# Mutating a nanobody against a sugar transporter subunit

The target is PTS lactose/cellobiose transporter subunit IIA from Erysipelotrichales: MKEYNASDLNKLAMEIILYAGDCRNLVNDAFKASGDGKNFEEIKELFNQARLKITKAHKLQTDVIQSTILNEKQEMTMLFIHAQDTLMTINSELFISENVLQLYYKSGLHLNLKLDQ

The starting nanobody is: QVQLQESGGGLVQPGGSLRLSCAASGFTFRRSTDSWVRQAPGEGREWVSSIHRASGMTYYADSVKGRFTIARDNVKNTLYLLMDSLKSDDTAVYYCARLNIVGPKVRRSWGQGTQVTVSS

Predicted structure:
């Protein structure tokens, strides 16, 4: 099992933050697209892309969890802890946002925007 | 100090199911992660599954995805591993572990293990 020194952990932390941030940006794009009158299939594709990004972040975190359990000398960095918190926060944003937009389209509220314009 | 005690192991036929339990006593930090690790005879330790206490996010080794489920009962302070579709390759001593992260320091607590044997 690979041991991660502090430099390795901080590099992984930055990758986790970047992938999670990509997910957040795609979620924001989905909200903007819904306000612009895009259909639900276009919204669903943006969420699929967001899920791909956050899955990469979770995979990197899983690698560190394995090492931390199995290697008694494996330490942590504050930046990696921050990355883990960021990942979990954005994971919740993805879940809630997808449900909110799904409800918006299923309820027919998106039709009010088109009728008013 | 955290103390961990596994139970629920035994002999089971291929395709069978078992539920492992890990009773915990002691303090739990918000950034704690509970895990199952197994060790087959003559092999190194293999990580099986983890659950992050604060978020509830679960993680699985590829070898057990779709067959094993990690779960936690906060009232009983007990960790579970629900094992379905067991194979002979799952034969091992199963350990529970808790990671408590305090700043850059990691504290690991281990149980004593419970034997799971999958054999016809």
């Amino acid at each position: 099992m690979k041991e991660y020194n502090a430099s390795d952990l901080n590099k992984l932390a930055m990758e986790i933050i970047l992938y999670a941030g990509d997910c957040r940006n795609l979620v924001n794009d989905a909200f903007k697209a819904s306000g612009d009158g895009k259909n639900f299939e276009e919204i669903k594709e943006l969420f699929n892309q967001a899920r791909l990004k956050i899955t990469k972040a979770h995979k990197l975190q899983t690698d560190v969890i394995q090492s931390t359990i199995l290697n008694e000398k494996q330490e942590m960095t504050m930046l990696f802890i921050h990355a883990q918190d960021t990942l979990m926060t954005i994971n919740s944003e993805l879940f809630i946002s997808e449900n909110v937009l799904q409800l918006y389209y299923k309820s027919g509220l998106h039709l009010n925007l088109k009728l008013d314009q | 100090q955290v103390q961990l005690q596994e139970s629920g192991g035994g002999l089971v036929q291929p395709g069978g199911s078992l539920r492992l339990s890990c009773a915990a006593s002691g303090f739990t930090f918000r950034r704690s992660t509970d895990s199952w690790v197994r060790q087959a005879p003559g092999e190194g330790r293999e990580w099986v599954s983890s659950i992050h206490r604060a978020s509830g996010m679960t993680y699985y080794a590829d070898s057990v995805k779709g067959r094993f489920t990690i779960a936690r009962d906060n009232v009983k302070n007990t960790l579970y591993l629900l094992m379905d579709s067991l194979k002979s390759d799952d034969t091992a001593v199963y350990y529970c572990a808790r990671l408590n992260i305090v700043g850059p320091k990691v504290r690991r607590s281990w149980g004593q293990g419970t034997q799971v044997t999958v054999s016809s």

The site comprises two helical stretches of the target, His58 to Leu70 and Met78 to Asn91, and the loop between them. Numbering is sequential along each chain, without an antibody scheme. All structures and binding effects here are computed, not measured.

Each step mutates the running best, initially the starting nanobody, and only improvements carry forward.

## Step 1: R53V and L99A

Problem: Arg53 in CDR2 has no steady target contact, while Leu99 in CDR3 rests against target Thr68 and Ile69. How does the R53V/L99A variant fare?

Solution: It is predicted to fare better and becomes the running best. Val53 makes no lasting contact, and Ala99 only grazes leucine's former partners. The contacts do not explain the gain, and neither mutation can take sole credit.

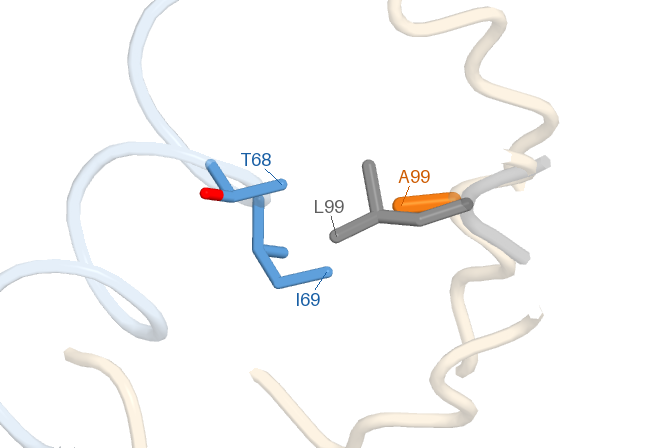
L99A beside target Thr68 and Ile69, with the old side chain gray, the new one orange and target residues blue. Only one of the repeated predictions is pictured each time, with dashes for its possible hydrogen bonds; a bond that most other predictions lack is treated as absent in the text.

## Step 2: S35L and G103K

Problem: Ser35 in CDR1 sits against target Ile69, and Gly103 in CDR3 brushes target Met76 and Ile81. Should we prioritize S35L with G103K?

Solution: No, predicted binding falls sharply. No reliable pose emerges. Both residues grow, so crowding is a possible cause.

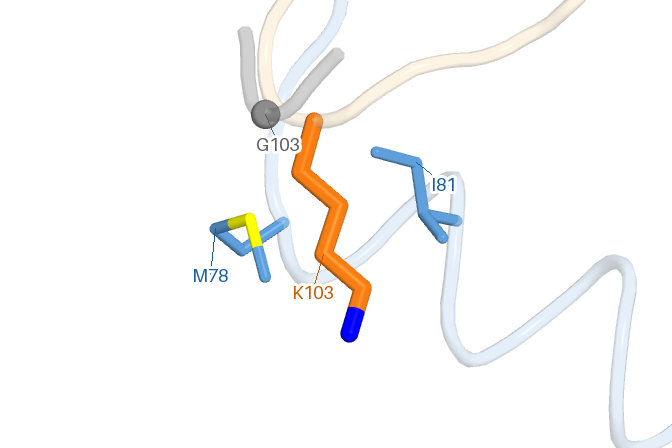
G103K with target Met78 and Ile81.

## Step 3: S55K and Y59P

Problem: In CDR2, Ser55 touches target Met88, while Tyr59 hydrogen-bonds to target His58 and Gln61 and lies against His58 and Ile65. Our budget covers only improvements. Does S55K with Y59P qualify?

Solution: It doesn't; modelled binding goes down. Lys55 keeps target Met88, but Pro59 reaches only target Thr62, and binder Met57 loses target Asn91. Removing the aromatic ring plausibly contributes.

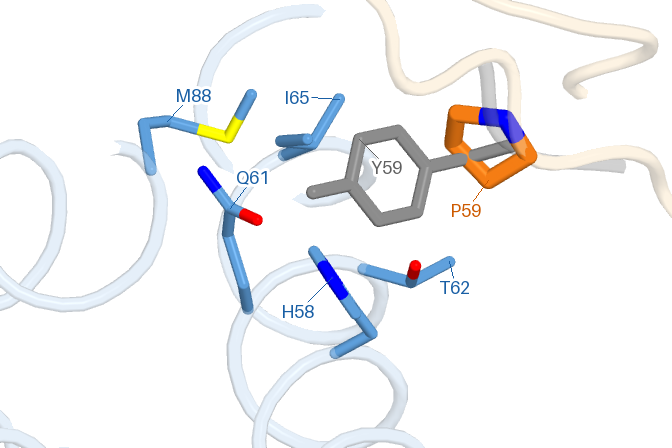
Y59P with target His58, Gln61, Thr62 and Ile65.

## Step 4: G103H and R108W

Problem: Gly103 skims target Met76 and Ile81. Arg108, also in CDR3, hydrogen-bonds to the target backbone at Thr68, Asn71, Glu72 and Gln74 and leans on Glu72. True or false: G103H with R108W weakens predicted binding.

Solution: True, it is predicted to bind less well. His103 finds no steady partner, and Trp108 meets target Ile69 and Met76 without those hydrogen bonds. Their loss is a likely cost, though contacts also shift elsewhere.

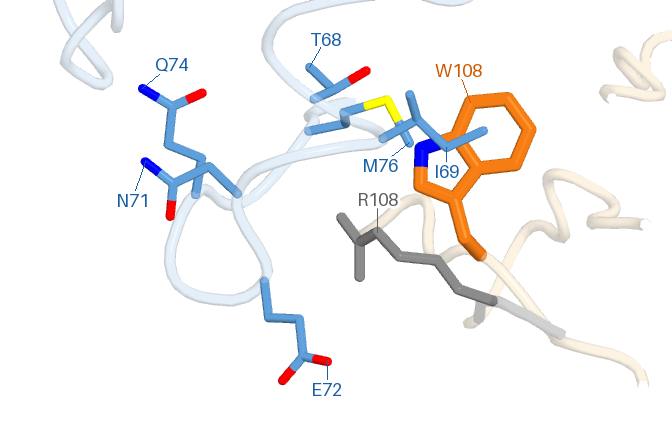
R108W with target Thr68, Ile69, Glu72 and Met76.

## Step 5: S35V

Problem: Ser35 lies against target Ile69. How does S35V compare with the running best?

Solution: It fares far worse in the prediction, with no dependable pose. Both valine and leucine variants now suggest that this position has little room for a branched hydrophobic side chain.

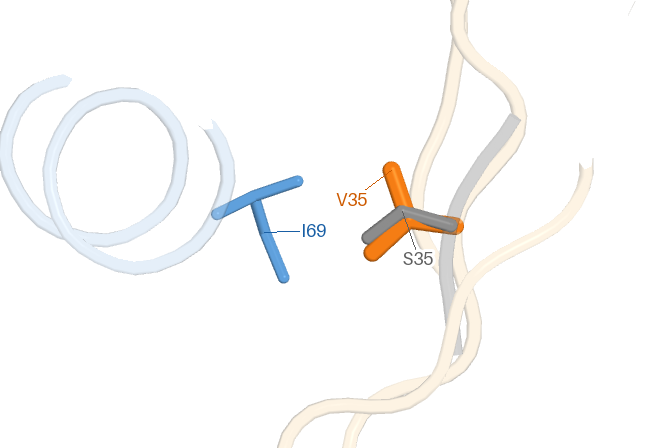
S35V beside target Ile69.

## Step 6: Y59L

Problem: Tyr59 engages target His58, Gln61 and Ile65. Does Y59L deserve priority?

Solution: No, computed binding drops steeply. Leu59 touches target Thr62 and Ile65 but gives up His58 and Gln61, while binder Met57 and Val106 lose target Asn91 and Thr68, respectively. Hydrophobicity alone seems insufficient here.

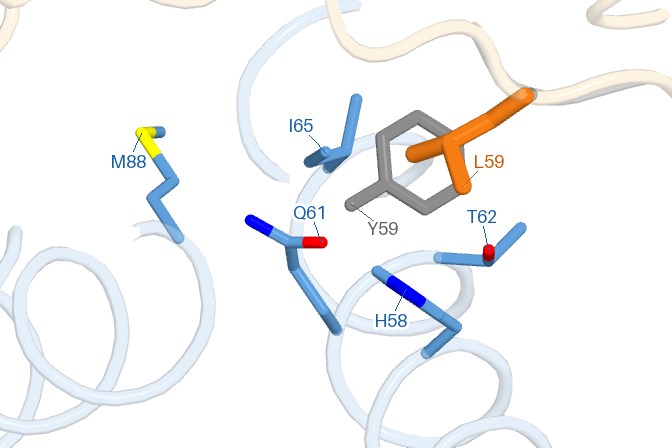
Y59L with target His58, Gln61, Thr62 and Ile65.

## Step 7: S55I and R108Q

Problem: Ser55 meets target Met88, and Arg108 bonds to the target backbone where helix becomes loop. Does S55I with R108Q earn a place in our budget?

Solution: It doesn't; predicted binding declines. Ile55 still touches Met88. Gln108 keeps the bonds to target Thr68 and Asn71 but not Glu72 and Gln74, so a shorter, neutral side chain appears to replace arginine only partly.

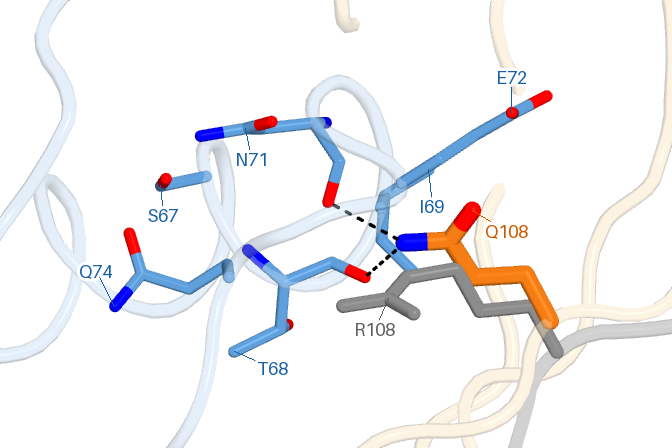
R108Q with target Thr68, Asn71, Glu72 and Gln74.

## Step 8: R31S

Problem: Arg31 in CDR1 rests on target Ile81 and forms a salt bridge with target Asp85. True or false: with R31S, predicted binding falls short of the running best.

Solution: True, it is expected to bind less well. Ser31 holds neither partner, presumably because it lacks arginine's reach and charge.

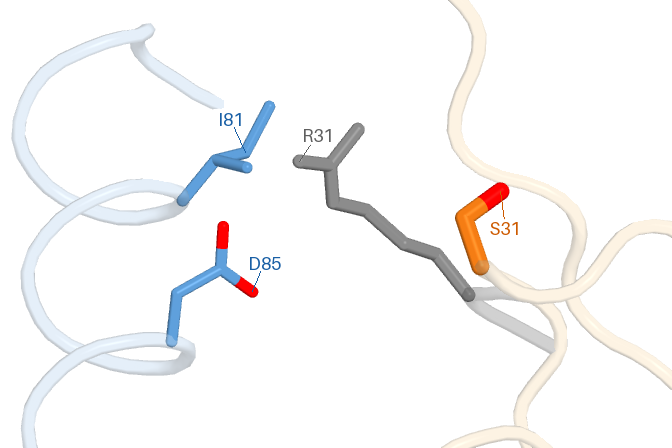
R31S with target Ile81 and Asp85.

## Step 9: T33I

Problem: Thr33 in CDR1 lightly brushes target Ile65 and Ile69. How does T33I fare?

Solution: It is predicted to fare about equally and is not kept. Ile33 settles against target Ile65, and binder Trp47 and Tyr59 gain contacts too. Extra contact evidently need not improve a design.

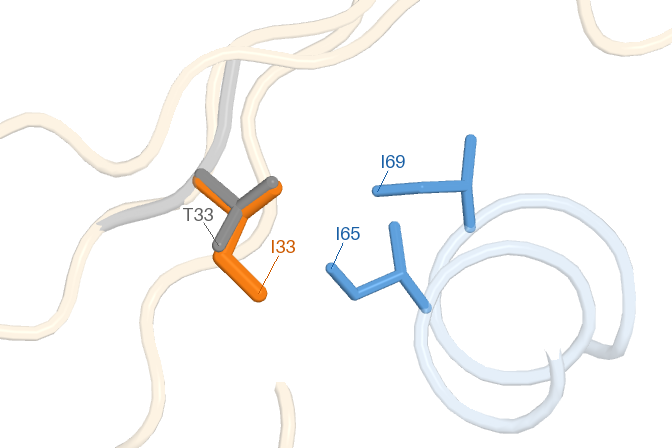
T33I with target Ile65 and Ile69.

## Step 10: P104T

Problem: Pro104 in CDR3 shares a backbone-to-backbone hydrogen bond with target Met76. Should we prioritize P104T?

Solution: Yes, predicted binding rises, and P104T joins the running best. Thr104 preserves the bond and also nestles against target Met76, Thr77 and Met78. Removing proline's ring may let the loop fit more closely.

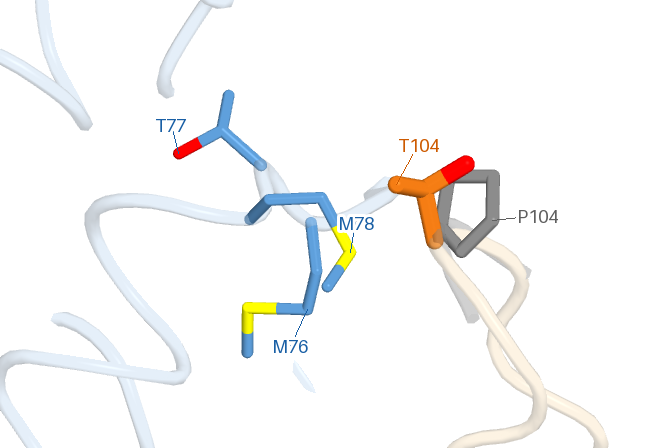
P104T with target Met76, Thr77 and Met78.

## Step 11: R108Y

Problem: Arg108 bonds to the backbone of target Thr68, Asn71, Glu72 and Gln74. If we fund only improvements, does R108Y qualify?

Solution: It doesn't; modelled binding goes far down. Of those bonds, Tyr108 retains only the one to Thr68, and new links from binder Arg45 and Trp110 to target Glu72 do not compensate. A hydroxyl probably cannot replace arginine's fan of hydrogen-bond donors.

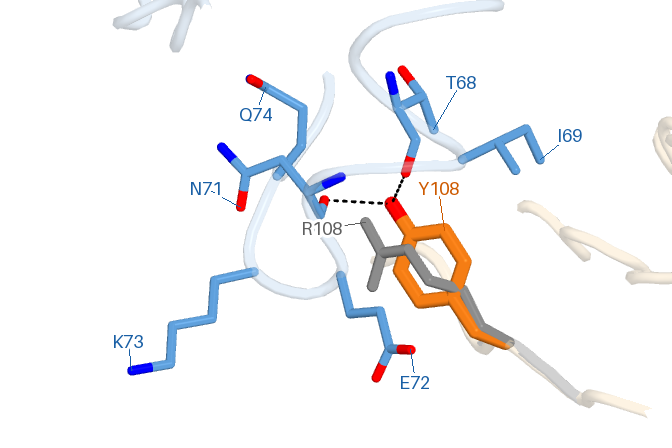
R108Y with target Thr68, Asn71, Glu72 and Gln74.

## Step 12: Y59T and R108V

Problem: Tyr59 now contacts target His58, Gln61, Ile65 and Met88, while Arg108 holds the target loop. True or false: Y59T with R108V lowers predicted binding.

Solution: True, and by a large margin. The nanobody cannot be placed with confidence, plausibly because short side chains replace two anchors at once.

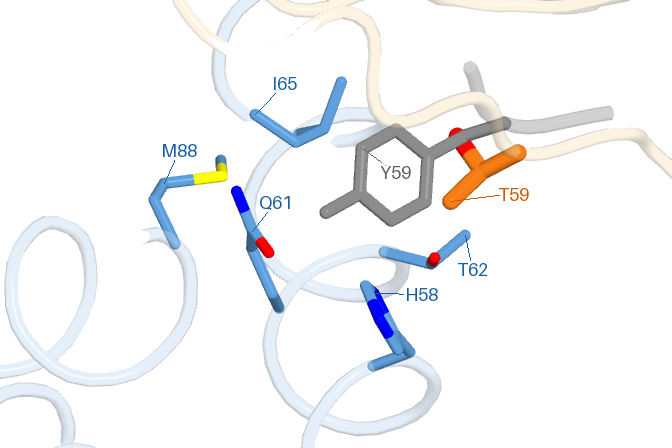
Y59T with target His58, Gln61, Ile65 and Met88.

## Step 13: V106T and R108E

Problem: Val106 in CDR3 touches target Thr68 and Glu75, and Arg108 bonds to the nearby target backbone. How does V106T with R108E fare?

Solution: It is computed to fare far worse, with no trustworthy pose. Glutamate cannot donate arginine's hydrogen bonds and may repel target Glu72, although V106T could also contribute.

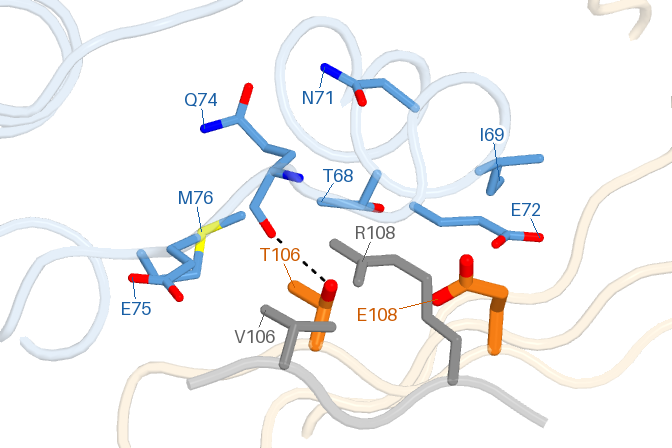
R108E and V106T with target Thr68, Glu72 and Glu75.

## Step 14: R31N and Y59F

Problem: Arg31 engages target Ile81 and Asp85, and Tyr59 hydrogen-bonds to target His58 and Gln61. Is there reason to prioritize R31N with Y59F?

Solution: Not particularly; predicted binding is about unchanged, so the running best stays. Asn31 only grazes target Ile81 and Gln84. Phe59 lies against target His58, Gln61, Thr62 and Ile65, and binder Thr58 gains a backbone hydrogen bond to target His58. The ring may matter more than its hydroxyl. The salt bridge, also lost with R31S, is either dispensable here or compensated for.

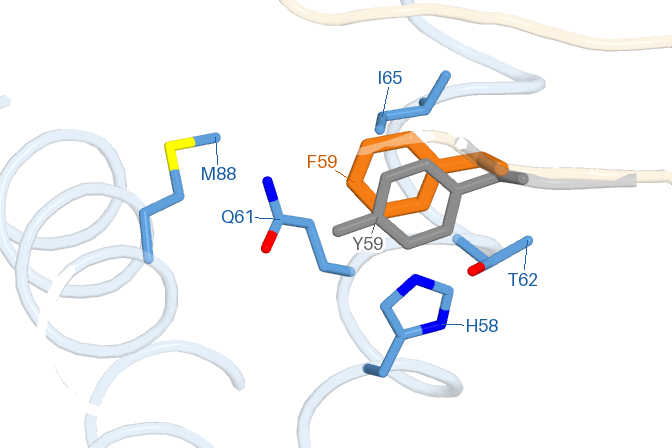
Y59F with target His58, Gln61, Thr62 and Ile65.

## Step 15: Y59S

Problem: Tyr59 spans target His58, Gln61, Ile65 and Met88. Does Y59S qualify for our budget?

Solution: It doesn't; expected binding goes down. Ser59 touches only target Thr62. The bond from binder Thr58 appears again but seemingly cannot make up for the missing ring.

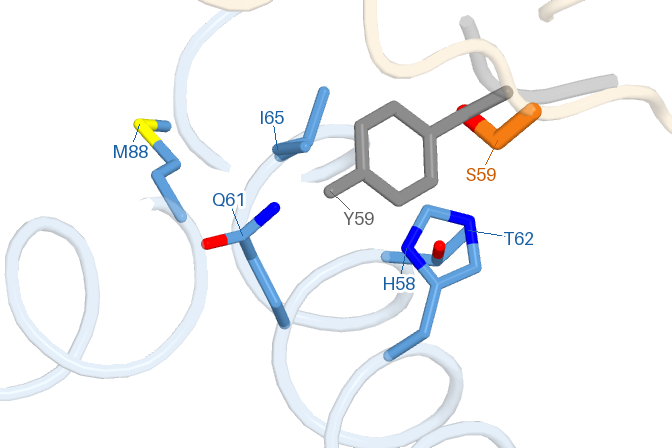
Y59S with target His58, Gln61, Thr62 and Ile65.

## Step 16: H52F

Problem: His52 in CDR2 rests against target Met88. True or false: with H52F, predicted binding falls below that of the running best.

Solution: False; it is predicted to bind better, and H52F is kept. Phe52 retains Met88 and adds target Ile65 and Gln84. Its larger, nonpolar ring probably suits the surface between the helices.

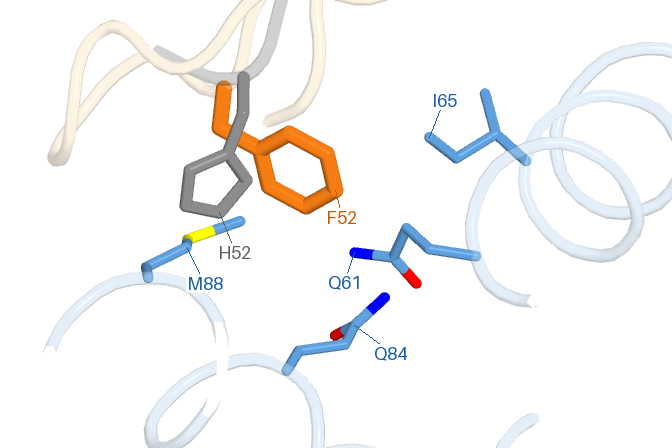
H52F with target Ile65, Gln84 and Met88.

## What this target wants

The overall best carries H52F, R53V, L99A and P104T, and is predicted to bind far better than the start, with a confidently modelled interface: QVQLQESGGGLVQPGGSLRLSCAASGFTFRRSTDSWVRQAPGEGREWVSSIFVASGMTYYADSVKGRFTIARDNVKNTLYLLMDSLKSDDTAVYYCARANIVGTKVRRSWGQGTQVTVSS

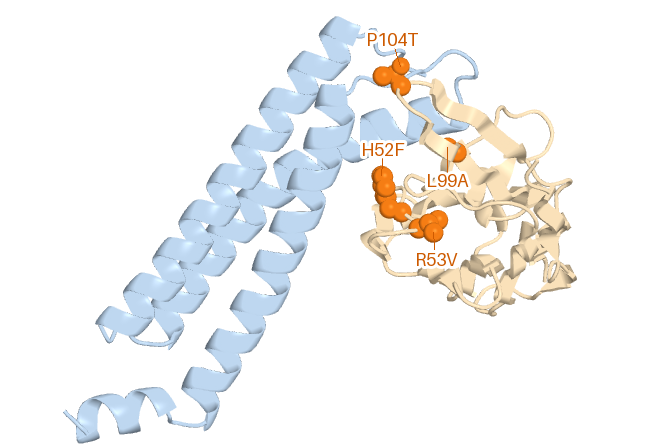
The final complex, with the target pale blue, the binder pale orange and side chains that differ from the start as orange spheres.

The predictions favor arginine at binder position 108, donating hydrogen bonds to the target backbone where helix turns into loop. They favor aromatic rings against the helices: phenylalanine at 52, and tyrosine or possibly phenylalanine at 59. Threonine suits 104, beside target Met76 to Met78. Small Ser35 is worth keeping, as is Arg31 opposite target Asp85, though the evidence there is mixed. Framework Val37, Trp47 and Trp110 supply further packing, but no step tests them.

The predictions argue against bulkier hydrophobic residues at 35, nonaromatic residues at 59 and replacing Arg108, even when new contacts appear elsewhere.